Side-chain recognition between a minibinder and a histidine phosphatase family protein

The target was a histidine phosphatase family protein from Pseudomonadota, or possibly one domain of it: MIFSLLRHGDTGHSGFRGRLDDPLTALGWQQMEQSVALWRGDRILCSPRERCQRFAKNMATRLRLPLTVDERFSELDFGLWEGHTAAELIQKDPQTLAAFWRDPWQHPPPEGETLEHFCERVEAGWIELGQQCAGQTVLLITHGGVIRLLHHRLNQTRRSDFLTYPVPHGSLHVVNDWTKNESHPA

The starting binder had 90 residues: GPRWEGDILILRIPTRDDDGDLVIVTVIATRDGDIITLRFRFLGHTVRVKIKKSKFDPATEIETLAALASALLNNVQNSDVDVTIEPKDN

This is the structural model for those sequences.
């Protein structure tokens, strides 16, 4: 089974954006198209956010592939931080941002999603995907947090490293490159 | 570990660049009255953020500044826009 993970491209916004339903910029669209130009497979899955779903629908139509929209692959809900940059939050409440950055597992964003809940829903989706798509080549169009989580889980990195794995806009991550002799997720 | 040398604090923050390589970014904190200013250059961006000292717990100030520096570095890496050099403080 071959999984490819695509982070949505540029949206022209910075800061904490999870539930916010930003559209792609023209650059963001081009980033994603360049990354998947040679991709071929059996099905596409995506987050419901516009920055993922709009591209996914276009691509699935062009390639005549089935598309599944799965809420479990949505980005972390940043709660009250949605729409704010780290610089803005530092000025208003530096202690709360520092606590999250030091230990995001114990200190979720205010009114936001815990990492435990985020991990539970993403992993449940991943396990089900592996069971339902055995022997298939699959593209998941999603977000930086989801890709960081899956990288962490498949490579058994430290929990403290969760926030630091780089996932540039429009980047494509082939799971086989992460784990040699890949086994099916289920 | 890091300590104030007069009114200057130097933080060396490990992170990863756009190629995924480990790098260490030097973040300079300066203090003047009730204001602490964090400064660094990363990925072609110059960042300056001013923070009121009264918003910190004195017992964890340096740890807090290091965590905030790490958050700012992540924001620069995951953003397509420049971080404001002089954020509004009204």
């Amino acid at each position: 089974m071959i999984f490819s993970l695509l982070r949505h491209g540029d949206t022209g916004h910075s800061g904490f954006r999870g539930r916010l339903d930003d559209p792609l910029t023209a650059l963001g669209w081009q980033q994603m198209e360049q990354s998947v130009a040679l991709w071929r497979g059996d099905r596409i899955l995506c987050s419901p956010r516009e920055r993922c779903q709009r591209f996914a629908k276009n691509m699935a139509t062009r390639l005549r592939l089935p598309l599944t929209v799965d809420e479990r692959f949505s980005e972390l809900d940043f709660g009250l931080w949605e729409g704010h940059t780290a610089a803005e939050l530092i000025q208003k409440d530096p202690q709360t941002l520092a606590a999250f950055w030091r230990d995001p597992w114990q200190h979720p964003p205010p009114e936001g999603e815990t990492l435990e809940h985020f991990c539970e829903r993403v992993e449940a989706g991943w396990i089900e995907l592996g069971q339902q798509c055995a022997g298939q080549t699959v593209l998941l169009i999603t977000h930086g947090g989801v890709i960081r989580l899956l990288h962490h889980r498949l490579n058994q990195t430290r929990r403290s490293d969760f926030l630091t794995y780089p996932v540039p806009h429009g980047s494509l991550h082939v799971v086989n490159d992460w784990t040699k002799n890949e086994s099916h997720p289920a | 570990g890091p300590r104030w040398e007069g009114d200057i604090l130097i933080l060396r923050i490990p992170t990863r660049d756009d190629d995924g390589d480990l790098v260490i970014v030097t973040v300079i904190a300066t203090r003047d009255g009730d204001i602490i200013t964090l400064r660094f250059r990363f990925l072609g961006h110059t960042v300056r953020v001013k923070i009121k000292k009264s918003k910190f717990d004195p017992a964890t100030e340096i740890e807090t500044l290091a965590a905030l520096a790490s958050a700012l570095l992540n924001n620069v890496q995951n953003s397509d826009v420049d971080v404001t050099i002089e954020p509004k403080d009204n």

The site centred on a helical stretch of the target, where Ala86, Ile90, Pro94, Leu97, Ala98 and Trp101 offered a largely nonpolar surface. The binder laid its helix along this patch, with strand and loop residues touching the margins. All structures and binding effects described here were computed, and none was measured. Each mutant was made from the running best, initially the starting binder, and compared with it.

1. The binder was changed by T64F. Its helix residue Thr64 had hydrogen-bonded to target Gln95 and rested against Ala98. What followed for predicted binding was severe impairment, and the edit was dropped. The mutant could not be placed reliably on the target. Phenylalanine lacks the hydroxyl for that bond, and its ring was probably too large for the space.

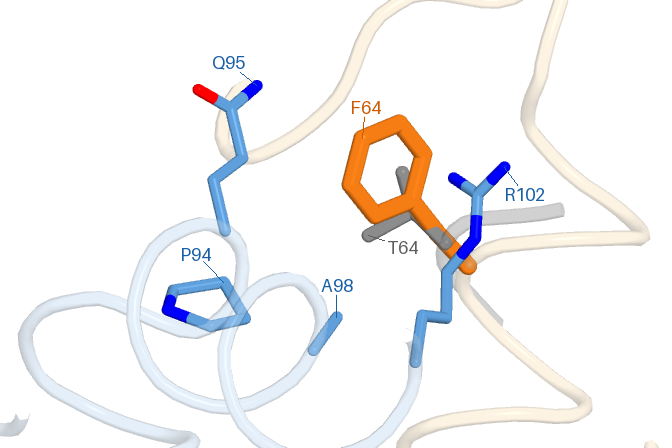
T64F is shown with target Pro94, Gln95, Ala98 and Arg102, the old side chain in gray, the new in orange and the target residues in blue. Here and below, any dashes link polar atoms that lie close in one sampled model; only those that persist from model to model count as bonds in the text.

2. E63D+L68F altered the binder's helix, where Glu63 had grazed target Arg102 and Leu68 had nestled among Ile90, Pro94, Leu97 and Ala98. When the pair was applied, contact with the target was expected to weaken sharply, and neither edit was kept. No dependable binding geometry emerged. A rigid ring may have fitted poorly where leucine sat, although the shortened acid could also have contributed.

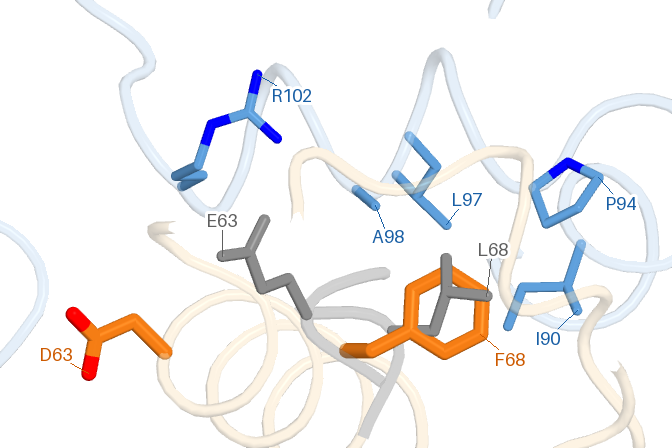
E63D+L68F is shown with target Ile90, Pro94, Leu97, Ala98 and Arg102.

3. V49I+L72R replaced binder Val49, a strand residue just reaching target Ala87 and Ile90, and Leu72, which leaned on Ile90 from the helix. The predicted effect on binding was strongly unfavorable, and the pair was discarded. The arrangement of the complex became uncertain. Burying a charge against Ile90 was a plausible cost, but it was not separated from the added bulk at position 49.

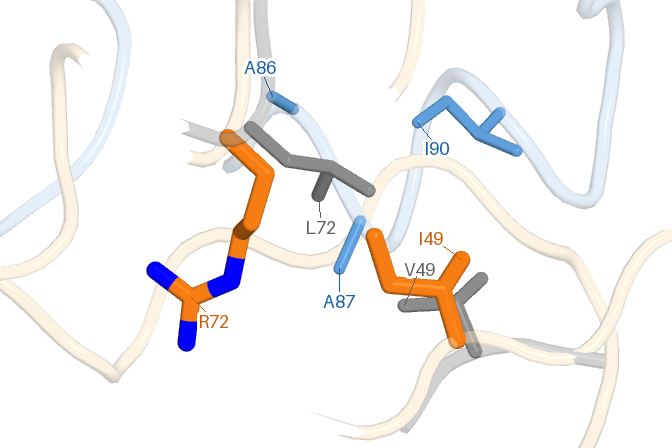
V49I+L72R is overlaid on the earlier design's pose, beside target Ala86, Ala87 and Ile90.

4. R16H changed the binder's first strand, where Arg16 lay against target Pro166. With this edit engineered in, the binder was predicted to be a looser partner, so arginine stayed. No new contacts could be assigned with confidence. Histidine may have lacked the reach and flexibility that let arginine lie along the proline ring.

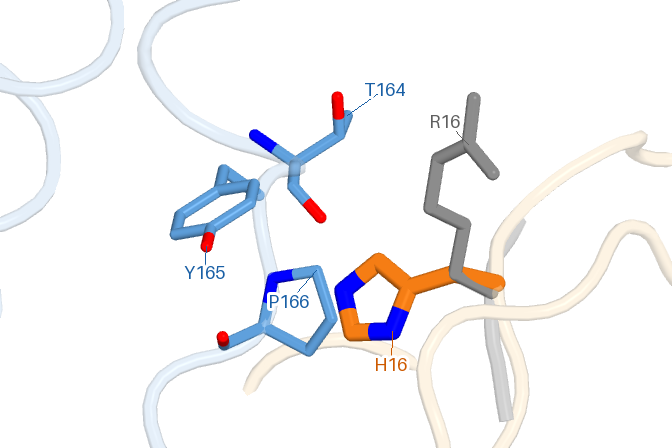
R16H is overlaid on the earlier design's pose, beside target Thr164, Tyr165 and Pro166.

5. A double change was made to the binder's helix: L72V+Q77M. Leu72 had contacted target Ile90, while Gln77 had only brushed Pro166. The computed outcome for binding was a decline, and both edits were set aside. The mutant's placement was unclear. Valine is shorter than leucine and less suited to a helix, which could explain the loss, though the methionine might have shared responsibility.

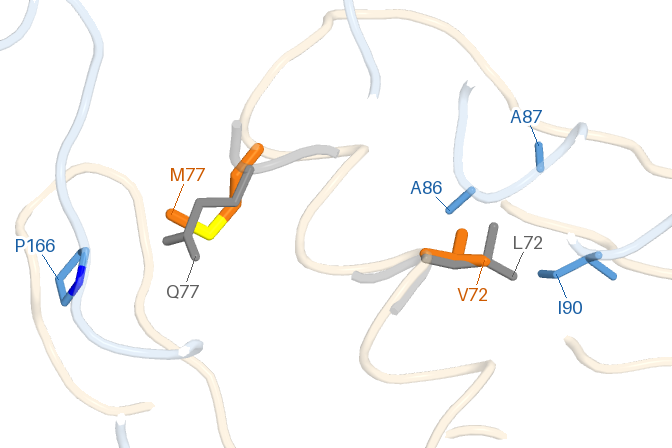
L72V+Q77M is shown with target Ala86, Ala87, Ile90 and Pro166.

6. I51V trimmed a binder strand residue that touched target Ile90 and Pro94. When it was introduced into the running best, modelled binding was left essentially unchanged, and Ile51 was retained. Val51 held on to Ile90 but lost Pro94, while binder Val49 settled against Ile90, perhaps in compensation.

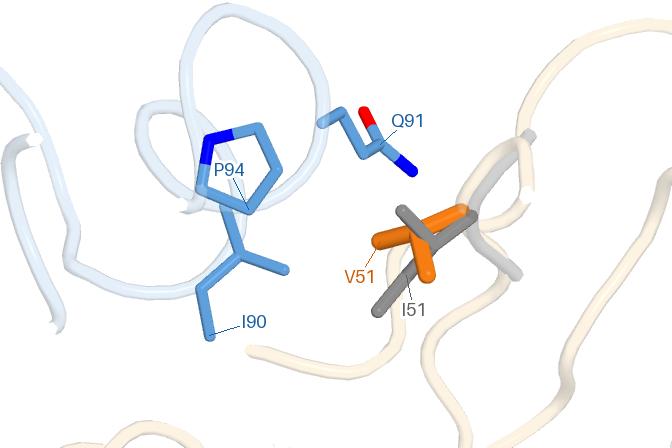
I51V is shown with target Ile90, Gln91 and Pro94.

7. The binder was changed by D89S, at a loop position without lasting target contact. No net effect on binding was predicted, and the edit was not adopted. Serine was equally unengaged, suggesting that this charge near the chain's end mattered little to recognition.

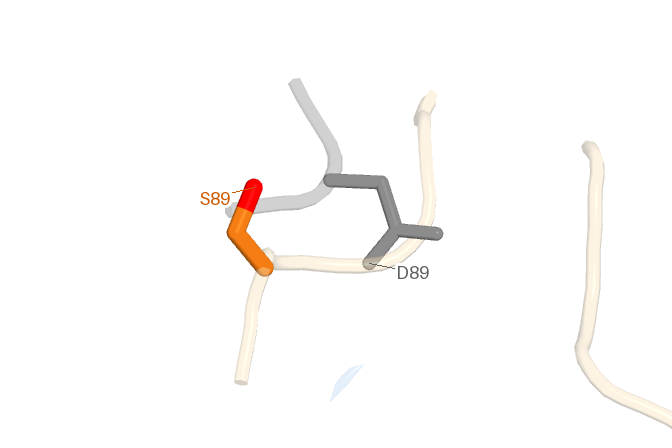
D89S is shown with the old binder overlaid on the new pose and no target residue near enough to draw.

8. N75S shortened a binder helix residue that had rested on target Ala86. When it was applied, contact with the target was expected to strengthen greatly, and this mutant became the running best. Ser75 only skimmed Ala86, but binder Gln77 gained a hydrogen bond to the backbone of target Thr164. The asparagine amide may have been poorly accommodated, so that replacing it let the helix seat better.

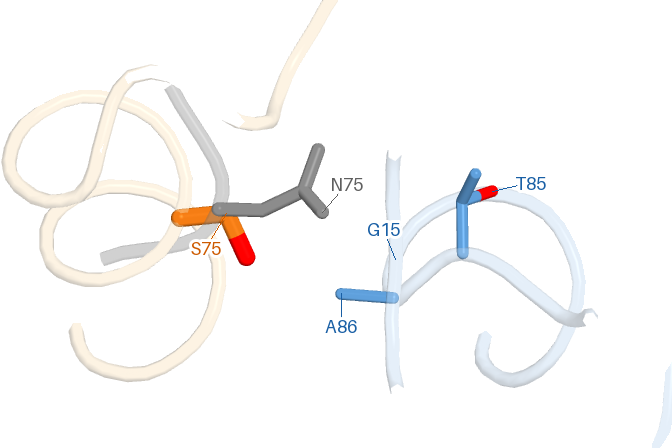
N75S is shown with target Gly15, Thr85 and Ala86.

9. L72K put lysine in place of the binder leucine that met target Ile90. For binding, the edit was computed to be highly unfavorable, and Leu72 stayed. No trustworthy model of the complex resulted. This single edit, consistent with the earlier mutants containing Arg72 or Val72, suggested that the position needed a nonpolar side chain of leucine's reach.

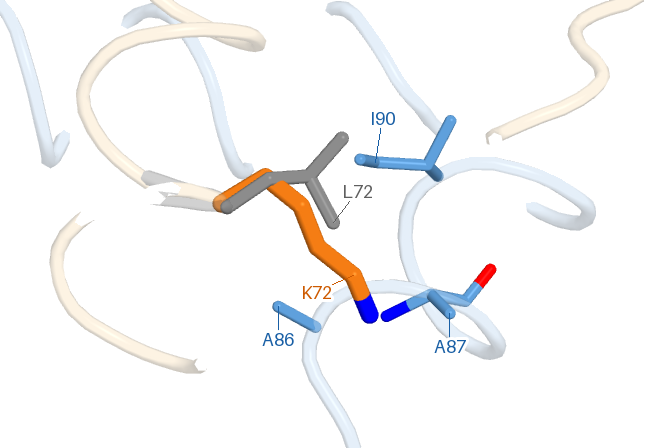
L72K is overlaid on the earlier design's pose, beside target Ala86, Ala87 and Ile90.

10. D80G removed a binder loop side chain that formed a salt bridge with target Arg7 and touched Ser14. So engineered, the binder was predicted to be an essentially unchanged partner, and the running best stood. Gly80 made no persistent contact, and the bond from binder Gln77 to target Thr164 also vanished. These polar contacts may have been worth little more than the interactions with water that they replaced.

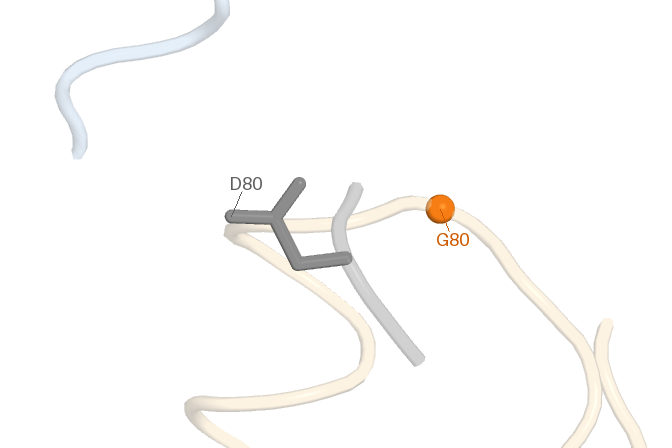
D80G is shown with the old binder overlaid on the new pose and no target residue within drawing range.

11. The binder next received D57T+S70L. Its loop residue Asp57 had lightly touched target Gln95, and its helix residue Ser70 had lain against Trp101. The predicted outcome for binding was no appreciable change, and neither edit was carried forward. Leu70 still met Trp101, and the backbone of binder Lys55 gained a hydrogen bond to Gln95. Binder Phe56 and Gln77, however, lost their contacts with target Pro94 and Thr164, so gains and losses possibly cancelled.

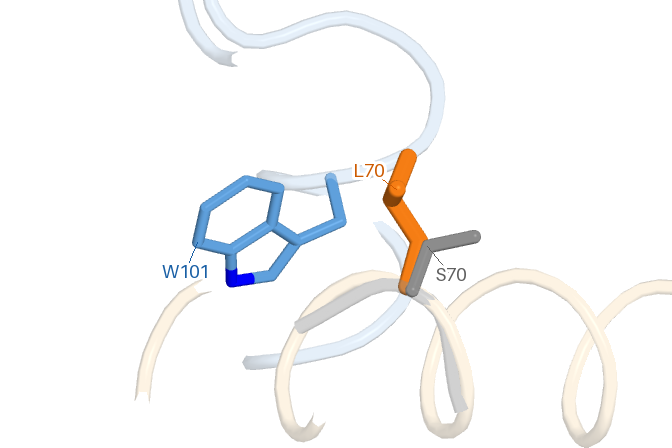
S70L is shown with target Trp101.

12. S75E+N78D placed acids in the binder's helix, where Ser75 had grazed target Ala86 and Asn78 had hydrogen-bonded to Arg148. When the pair was introduced, modelled binding improved, giving a new running best. Glu75 lay against target Thr85 and Ala86 and hydrogen-bonded to the Ala86 backbone, while Asp78 formed a salt bridge with target Arg7. Binder Asp80 gained contact with target His169 and the like-charged Asp10, and binder Asn74 and Gln77 lost their bonds to the target backbone. The new carboxylate interactions probably outweighed the costs, though neither edit could be credited alone.

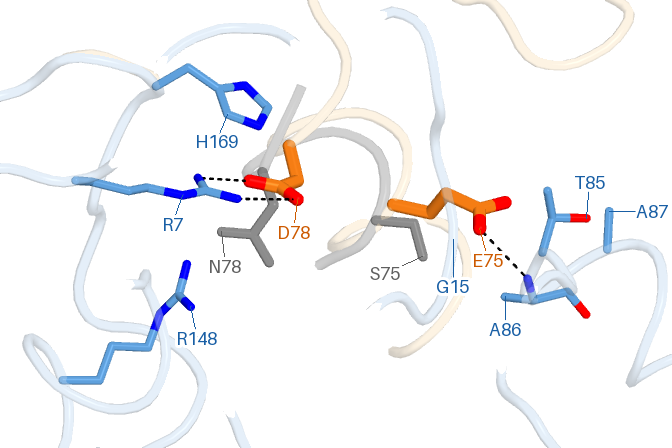
S75E+N78D is shown with target Arg7, Gly15, Thr85, Ala86, Ala87, Arg148 and His169.

13. The binder's helix was changed by A71V+D78A. Ala71 had sat against target Leu97 and Trp101, and Asp78 had paired with Arg7. What followed was a predicted impairment of binding, and the mutant was dropped. Val71 kept the same neighbours, but Ala78 lost the salt bridge and scarcely reached target His169. Binder Asp80 also let go of His169, and binder Lys55 of the target Lys92 backbone. The missing charge pair was a likely cause, although crowding by valine remained possible.

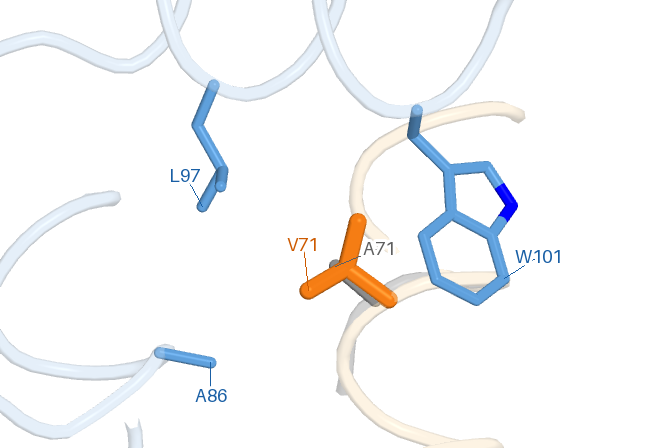
A71V is shown with target Ala86, Leu97 and Trp101.

14. R16P replaced the binder strand arginine that rested on target Pro166. The computed effect on binding was very unfavorable, and Arg16 was kept. The binder adopted a different pose, with Pro16 against target Gly15 and Phe16. Like histidine, proline lacks arginine's reach, and having no backbone amide hydrogen, it may also have disturbed the strand.

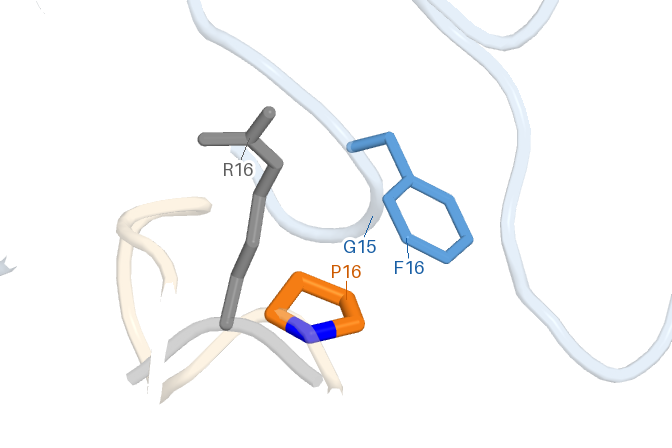
R16P is shown with target Gly15 and Phe16, the old binder overlaid on the new pose.

15. I85A reduced a residue in the binder's fifth strand that had no stable target contact. With this edit built in, the binder was predicted to be a tighter partner and became the running best. Ala85 made glancing contact with target Ala87 and Gln91, and binder Ser79 now touched and hydrogen-bonded to target Ser14. Binder Asp80 parted from target Asp10, while binder Lys55 lost its bond to the Lys92 backbone. The benefit was probably indirect, perhaps a small adjustment that eased repulsion between the acids.

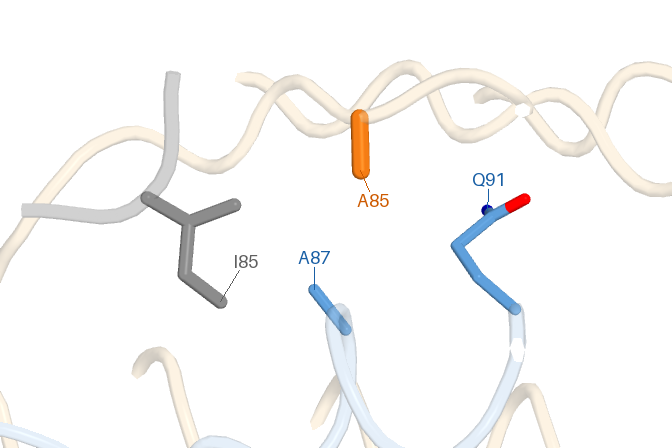
I85A is shown with target Ala87 and Gln91, the old binder overlaid on the new pose.

16. Another paired change was made: D21N+D80G. Neither binder residue, Asp21 in a strand or Asp80 in a loop, held a steady target contact at this stage. The predicted outcome for binding was an improvement, and both edits were kept. The new residues were likewise unengaged, but binder Asp18 came to rest on target Pro168, and binder Ser79 lost its hydrogen bond to Ser14. These contacts did not clearly explain the gain. D80G alone had been neutral, but in a different background, so the credit could not be assigned to D21N.

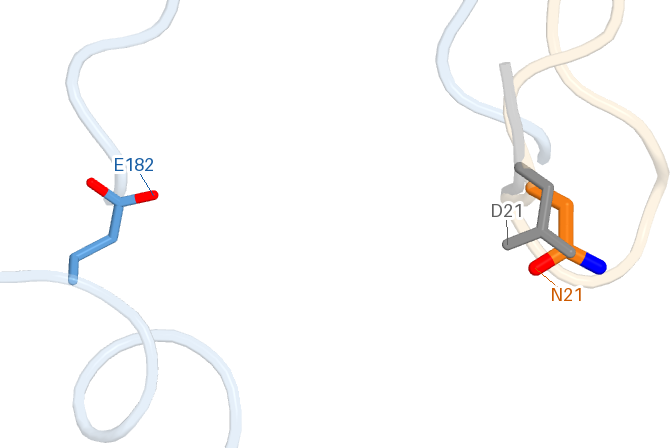
D21N is shown with target Glu182.

The best design overall carried D21N+N75E+N78D+D80G+I85A. It was predicted to bind far better than the start, through a confidently modelled interface, and had this sequence: GPRWEGDILILRIPTRDDDGNLVIVTVIATRDGDIITLRFRFLGHTVRVKIKKSKFDPATEIETLAALASALLNEVQDSGVDVTAEPKDN

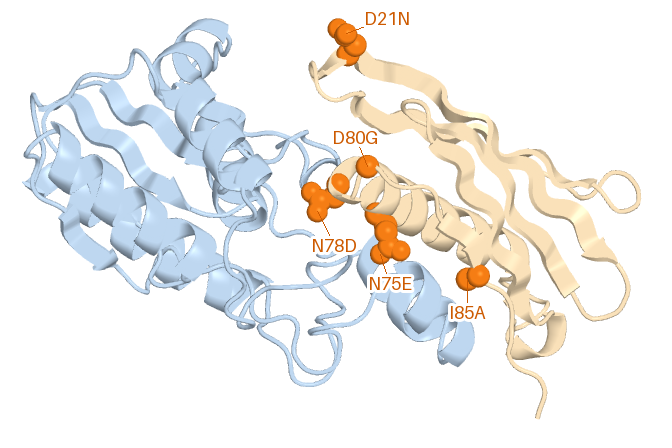
The whole final complex is shown with the target in pale blue, the binder in pale orange and the side chains that differ from the start as orange spheres.

For this target, the predictions favored a closely fitting, mostly nonpolar helix face. Binder Leu68 and Leu72 covered the patch around target Ile90, while the small Ala67 and Ala71 lay against Ala98, Leu97 and Trp101. Beside them, the models preferred a compact hydrogen-bonding threonine at binder position 64, facing target Gln95, and a long arginine at 16, facing Pro166. Binder positions 51, 70 and 89 appeared more tolerant.

At the rim, the predictions favored acids with definite partners: binder Glu75 at the backbone of target Ala86 and Ala87, Asp78 at Arg7, and the retained Glu63 at Arg102. They also favored alanine at binder position 85 and, taken together, neutral residues at 21 and 80. They argued against an aromatic ring at 64, a positive charge at 72, and histidine or proline at 16. Phenylalanine at 68, valine at 71 or 72, and alanine at 78 also looked best avoided, although each was tested only alongside another edit.